# Side-chain requirements of a minibinder against an MSS4 homolog

## The starting interface

The starting design was a 67-residue minibinder that rested two helices, a short strand and adjoining loops against its target, a hymenopteran homolog of the guanine nucleotide exchange factor MSS4. All structures and binding effects described here were computed, not measured.

Target sequence: MSTNIIELKKDTEGKNKDKIYCSFCPSKMLNAGAARLINMDFALPYIHSKAEDKANQSETISAYWLIEDMYTFENIGVSHTVGNVKYLACADCERGPVGWHDLSTKKSYVASCRVKYE

Starting design: QLKNFSPKVIELIERLIKVARERKARGSDAYVMFGIVLKILKEIKSPEEEKEFKELFEIAFLNDLFQ

Modelled complex:
């Protein structure tokens, strides 16, 4: 999602205007206003639902929805620990990663380009 | 102590334990587990029980006991 399009997804306080859903199933991950858009670079593995050739590759994503408290999620799944993070995925269909969780800060980051807005 | 929770919360905790055991047997991630944790927290009505459950879950989460 380009920078111009993602600017249309945040309100005047920088929070998500729309509810945030899984891209593959009807699972709602976040209510409107639950997350704040930030610019940061993080290399996130490609979505791994049976695309084995892409399972070992990552892409750098630069726009994330920040969630300060994991209990703010309506629904989310987490991976085993990988270094100092856990990856986030849909808890219902298990597709992901859609983001990452930092074990040092306890903050969670949802990639703006890997979710649906409604 | 499961006796201290409502029947619905106990059902969800038992489901969480079952999923955790199946994941350990298969050696794979079970992303549904935190979704169940969120459902448990929505069913708990006592602030004291909520705090206790969150503390136990955070220990398990940090130690990868669910994954």

Binder Phe34, Leu38, Leu41 and Lys54 surrounded target Tyr71, while binder Tyr31 and Phe61 lay on the target's strands around Val78. Binder Asp29 and Asp64 hydrogen-bonded to the target loop carrying His80 and Thr81. Each trial modified the best design so far, termed the incumbent.

## The central strand and its neighbours

In trial 1, variant F34D/Q67A behaved in the model as a severely compromised binder. Binder Asp34 gave up the ring's packing on target Met70 and Tyr71, Ala67 lost target His80, and the pose shifted. A charge probably suited this hydrophobic site poorly, although neither replacement was isolated.

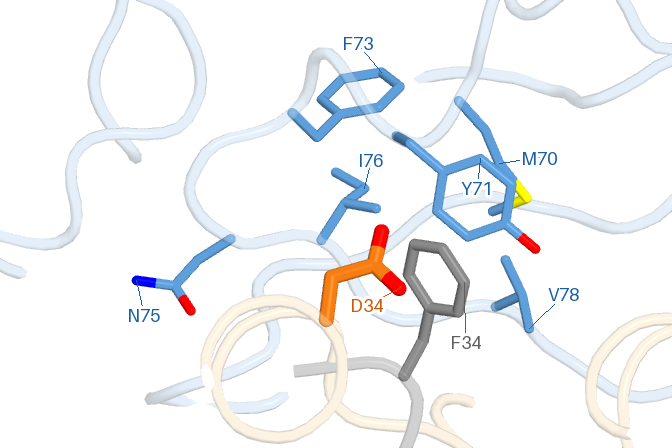
F34D near target Met70, Tyr71 and Ile76, with the old side chain gray, the new one orange and target residues blue. Here and below, any dashes link polar atoms that lie close in one sampled model; the text follows the consensus of the predictions, so the two can differ.

With D29H/Y31L/F34V/K54F, in trial 2, the predicted complex was far looser than the incumbent's. All four original residues had touched the target, but the variant could not be placed reliably, leaving the cause unresolved.

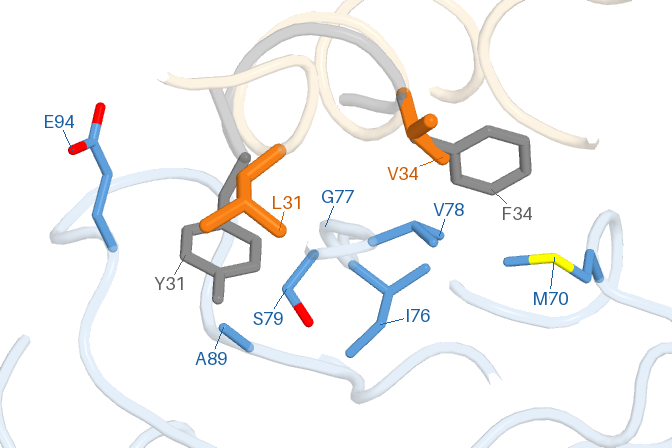
Y31L and F34V with target Met70, Ile76, Val78 and Glu94.

In trial 3, the modelled D29Q/Y31M variant seemed to bind less strongly. Binder Gln29 touched target His80 without aspartate's hydrogen bonds, and Met31 lost tyrosine's contacts with target Gly77 and Glu94. A new backbone bond to target Val78 apparently did not compensate.

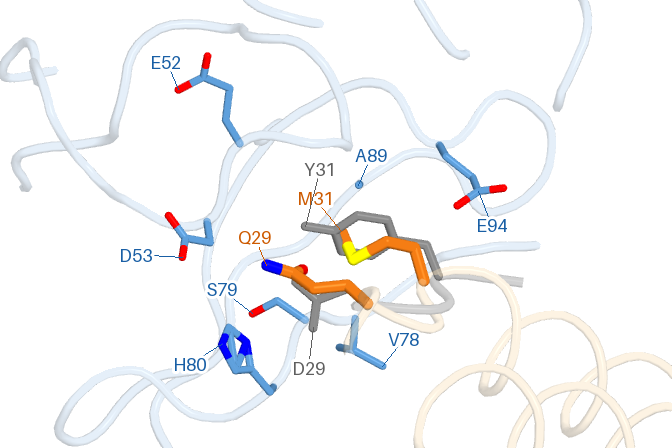
Y31M and D29Q near target Val78, Ser79 and His80.

Trial 4, F34M, was expected to raise affinity. Binder Met34 retained the packing on target Met70, Tyr71 and Ile76 and added a backbone hydrogen bond to Ile76. The pose shifted, bringing binder Arg23 and Arg26 to target Glu94. Asp34 had formed the same backbone bond, suggesting that methionine's merit lay in allowing it while preserving hydrophobic contact. F34M was carried forward.

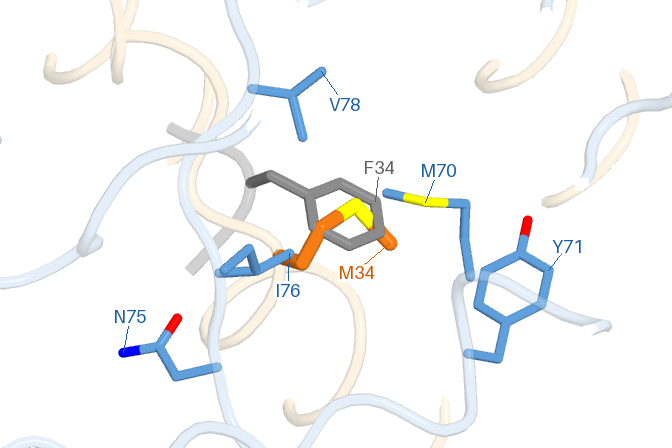
F34M among target Met70, Tyr71 and Ile76.

## The flanking helices and loops

In silico, the affinity of A30L/F61L, trial 5, declined sharply. Binder Leu30 exchanged alanine's contact with target Gly77 for Ser79 and Ala89. Binder Leu61 touched target Met70 but lost Val78 and His101, which the broader ring had reached.

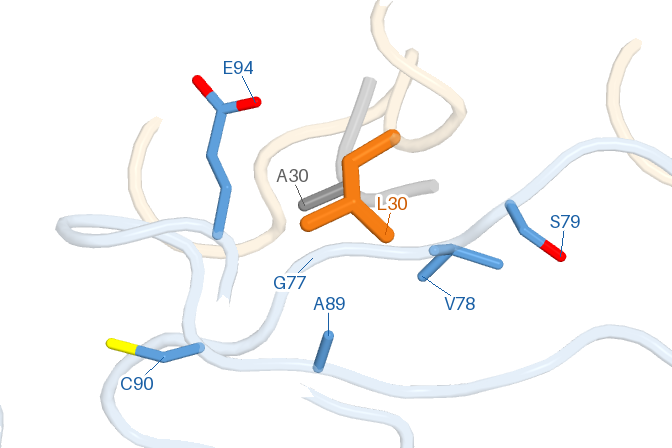
A30L near target Gly77, Ser79, Ala89 and Glu94.

In trial 6, R23W/A30L was predicted to reduce affinity greatly. Binder Leu30 kept alanine's partners, but Trp23 lost arginine's salt bridge to target Glu94 and hydrogen bond to Ala91. Both Leu30 variants also separated binder Asp29 from target Ser79, so crowding may have contributed.

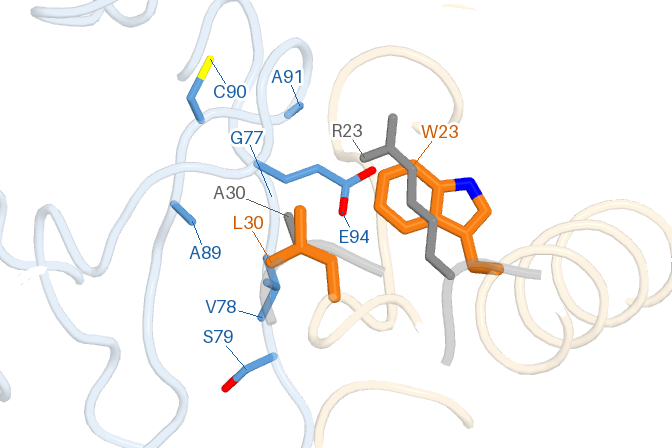
A30L and R23W near target Gly77, Ala91 and Glu94.

Variant E58R/L62F, trial 7, behaved computationally as a much poorer binder. Reversing the charge of binder Glu58 removed its salt bridge to target Lys106, which arginine would tend to repel. Binder Leu62 had only grazed the target, and Phe62 found no lasting partner.

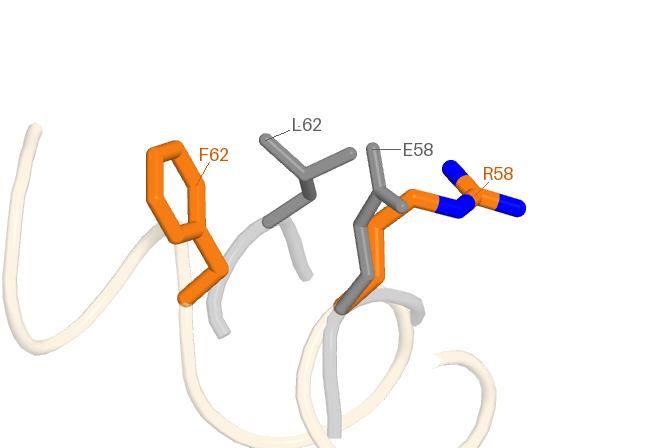
L62F and E58R, with the old binder laid onto the new pose and no target residue near enough to draw.

The modelled complex bearing L38Q, trial 8, was about as tight as the incumbent's. Binder residue 38 traded packing on target Tyr71 and Glu74 for hydrogen bonds to the backbone of Tyr71 and Phe73, apparently an even exchange. The incumbent stood.

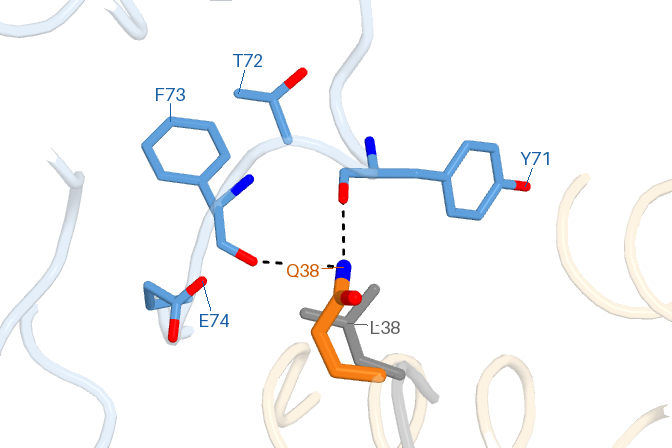
L38Q beside target Tyr71, Phe73 and Glu74.

In trial 9, D29I/Y31E/L38Q/L62E seemed, by prediction, to bind more strongly. Binder Ile29 replaced aspartate's polar contacts with packing on target His48, Ala51, Ala89 and Gly96. Binder Glu31 hydrogen-bonded to target His80, where tyrosine had only packed. Gln38 repeated its bonds to the target backbone, and Glu62 took over the bridge to target Lys106 from binder Glu58, which now bonded to target Tyr71. All four replacements were retained, though none could be credited alone.

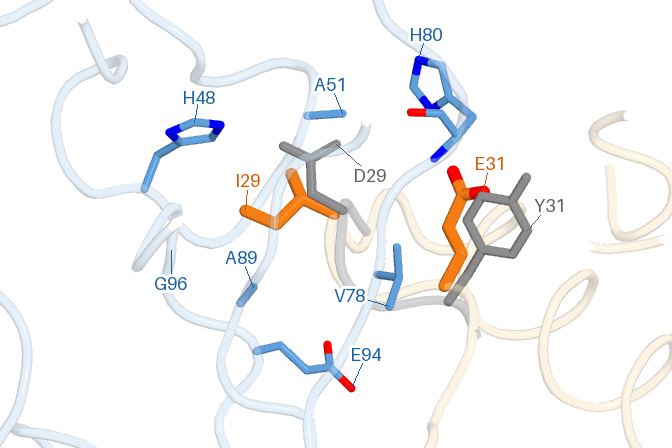
D29I and Y31E with target His48, Ala51, His80 and Ala89.

## Polar edges and backbone pairing

Trial 10, D64L, was expected to lower affinity. Binder Asp64 had touched target His80, hydrogen-bonded to Thr81 and formed a salt bridge with Lys86. Leucine kept none of these, implying that this polar edge favored the carboxylate.

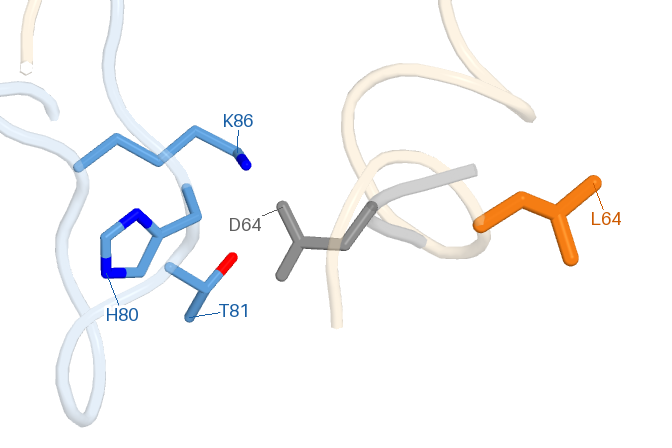
D64L near target His80, Thr81 and Lys86.

In trial 11, the computed affinity of V32A/Q38N/E58H/D64K fell far below the incumbent's. Binder Ala32 preserved backbone pairing with target Val78, but the shorter Asn38 and His58 both lost hydrogen bonds to target Tyr71. Binder Lys64 disengaged, plausibly repelled by target Lys86.

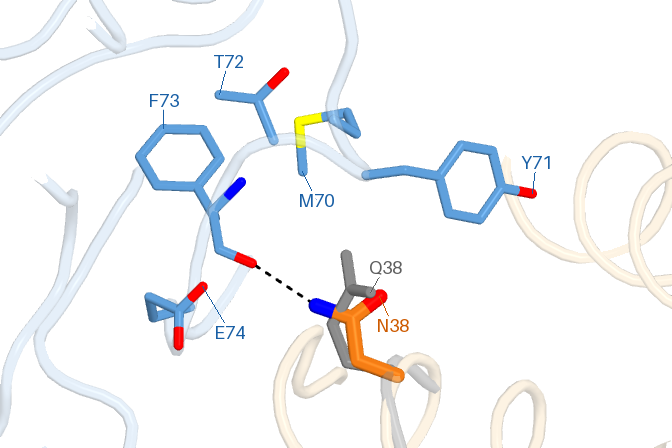
Q38N beside target Tyr71 and Phe73.

R26G/I29Y/A30D/V32A, trial 12, was predicted to reduce affinity markedly. Binder Gly26 lost arginine's bonds to target Lys50 and Glu94, and Tyr29 retained only target Ala89. The pose shifted, pairing with target Val78 passed from binder residue 32 to Asp30, and binder Arg23 also left target Glu94.

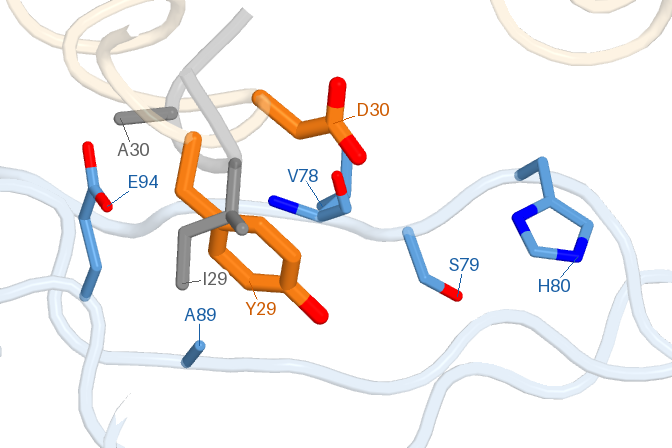
I29Y and A30D near target Val78, Ala89 and Glu94, with the old binder laid onto the new pose.

In trial 13, variant V32I behaved as a weaker binder in the model. Binder Ile32 kept valine's backbone bond to target Val78, and the contacts did not explain the loss.

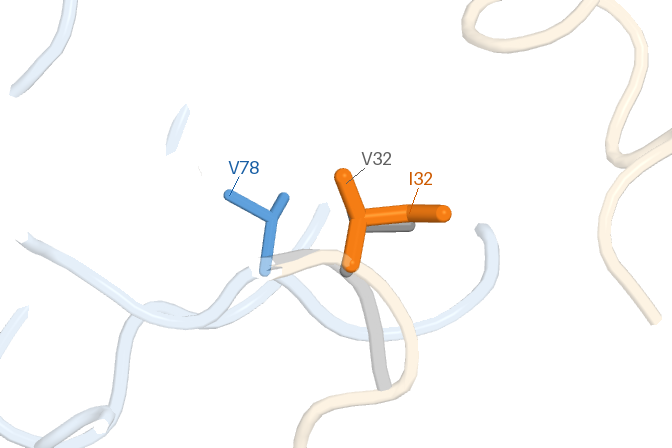
V32I beside target Val78.

With I29E/Q38L/K39E/E62L, in trial 14, the predicted complex was much looser. No dependable pose emerged. Binder Lys39 had lacked a stable partner, but the other replacements put charge at a packing position and removed the groups that had bonded to target Tyr71, Phe73 and Lys106, any of which could have mattered.

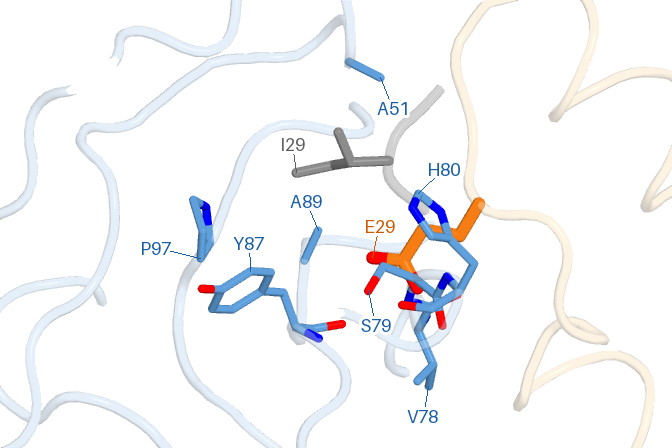
I29E near target Ala51, Ala89 and Pro97, with the variant laid onto the earlier design's pose.

## The sheet face and the target's Glu94 loop

In trial 15, the modelled S28T/F61A variant seemed to bind far less strongly. Binder Thr28 touched target Glu94 without serine's hydrogen bond. Binder Phe61 had covered target Met70, Val78, Lys86 and His101, whereas alanine merely brushed Lys86, probably leaving that surface underpacked.

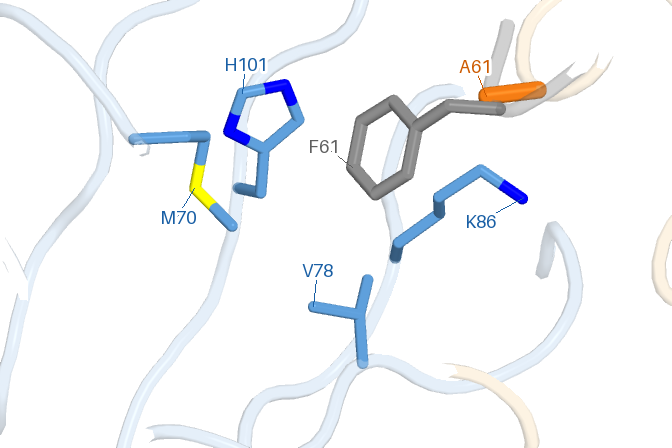
F61A with target Met70, Val78, Lys86 and His101.

Trial 16, R26K/F61M, was expected to lower affinity. Despite retaining the charge, binder Lys26 lost arginine's hold on target Lys50 and Glu94. Binder Met61 kept target Met70 and Lys86 but, like leucine earlier, missed Val78 and His101.

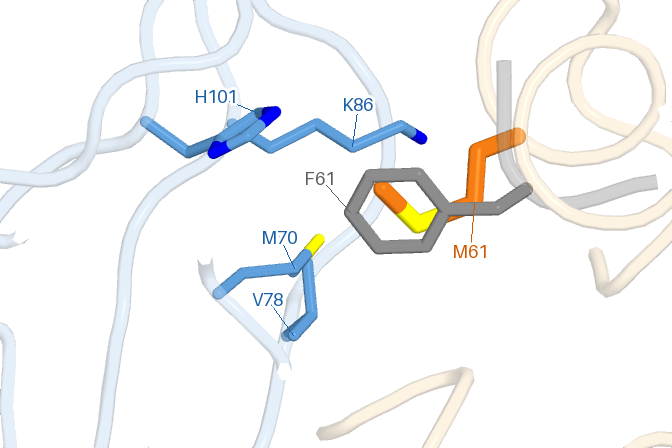
F61M with target Met70, Val78, Lys86 and His101.

In silico, the affinity of R23V/I29R/G35K/E58W, trial 17, declined steeply. Binder Val23 lost target Ala91 and Glu94, Arg29 gave up isoleucine's packing, and Trp58 left target Tyr71 for Met70, His101 and Lys106. A new salt bridge from binder Lys35 to target Asp92 was apparently insufficient compensation.

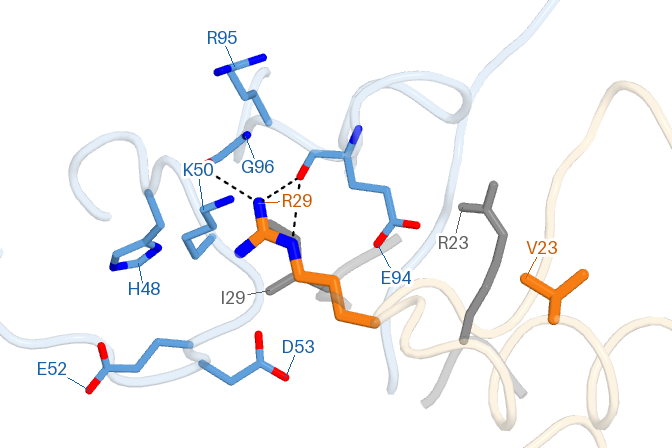
I29R and R23V near target His48, Glu94 and Gly96.

In trial 18, A25E/M33D was predicted to enhance affinity. Binder residue 25 had no persistent target contact in either form, and Asp33 only skimmed target Ile76 and Ala91, whereas methionine had packed on Ala91. Binder Glu31 gained packing on target His80, but other contacts were lost, leaving the improvement unexplained. Both replacements entered the incumbent.

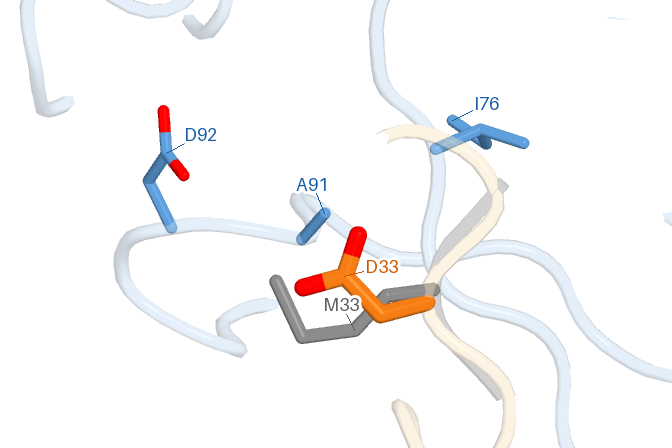
M33D near target Ile76, Ala91 and Asp92.

Variant R23Y/D33E/F57S/D64K, trial 19, behaved computationally as a heavily compromised binder. Binder Glu33 packed on target Ala91, but Tyr23 lacked the salt bridge to target Glu94, Ser57 lost the ring's packing on target Tyr71, and Lys64 forfeited the bonds to target Thr81 and Lys86.

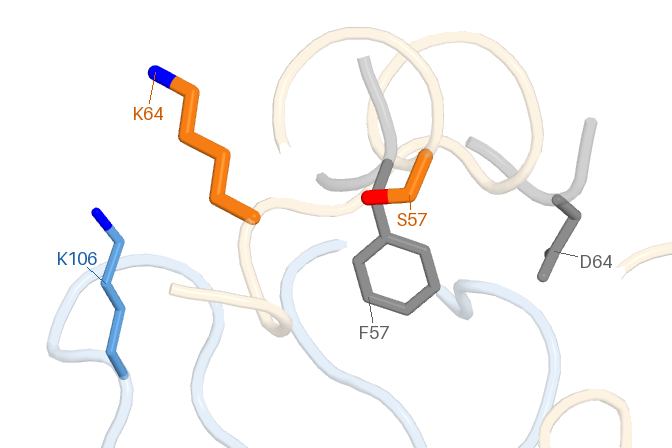
D64K and F57S with target Lys106, the old binder laid onto the new pose.

## The interface as a whole

The best design came from trial 18 and carried A25E, D29I, Y31E, M33D, F34M, L38Q and L62E. It was predicted to bind far better than the starting design.

Final design: QLKNFSPKVIELIERLIKVARERKERGSIAEVDMGIVQKILKEIKSPEEEKEFKELFEIAFENDLFQ

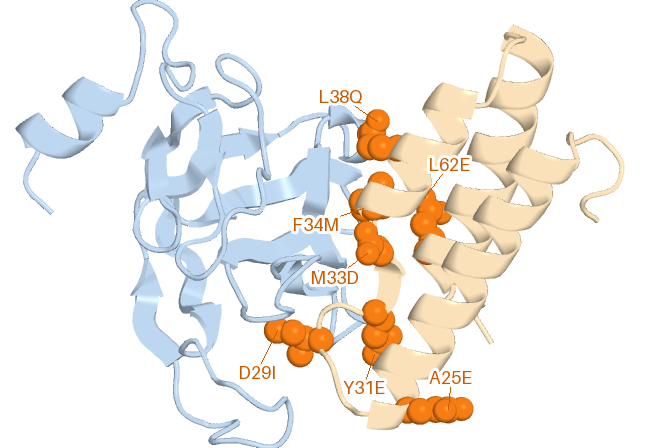
The final complex, with the target pale blue, the binder pale orange and side chains that differ from the start as orange spheres.

The predictions favored a binder that paired its backbone with target Ile76, Val78 and Ser79 and packed hydrophobic side chains alongside. The clearest preference was for flexible, nonpolar methionine at binder position 34. Combined replacements also pointed to isoleucine at 29 and phenylalanine at 61, with Phe57 helping to enclose target Tyr71.

Around this centre, the predictions favored complementary polar groups: binder Arg23, Arg26 and Ser28 for target Glu94, binder Glu31 for target His80, binder Glu58 and Glu62 for target Tyr71 and Lys106, and binder Asp64 for target Thr81 and Lys86. Binder position 38 accepted leucine or glutamine about equally when tested alone. The single replacements to avoid were leucine at 64 and isoleucine at 32. With less certainty, because other changes accompanied them, the predictions also disfavored a charge at 34, larger residues at 30, positive charges at 58 or 64, and removal of Arg23, Arg26 or the ring at 61.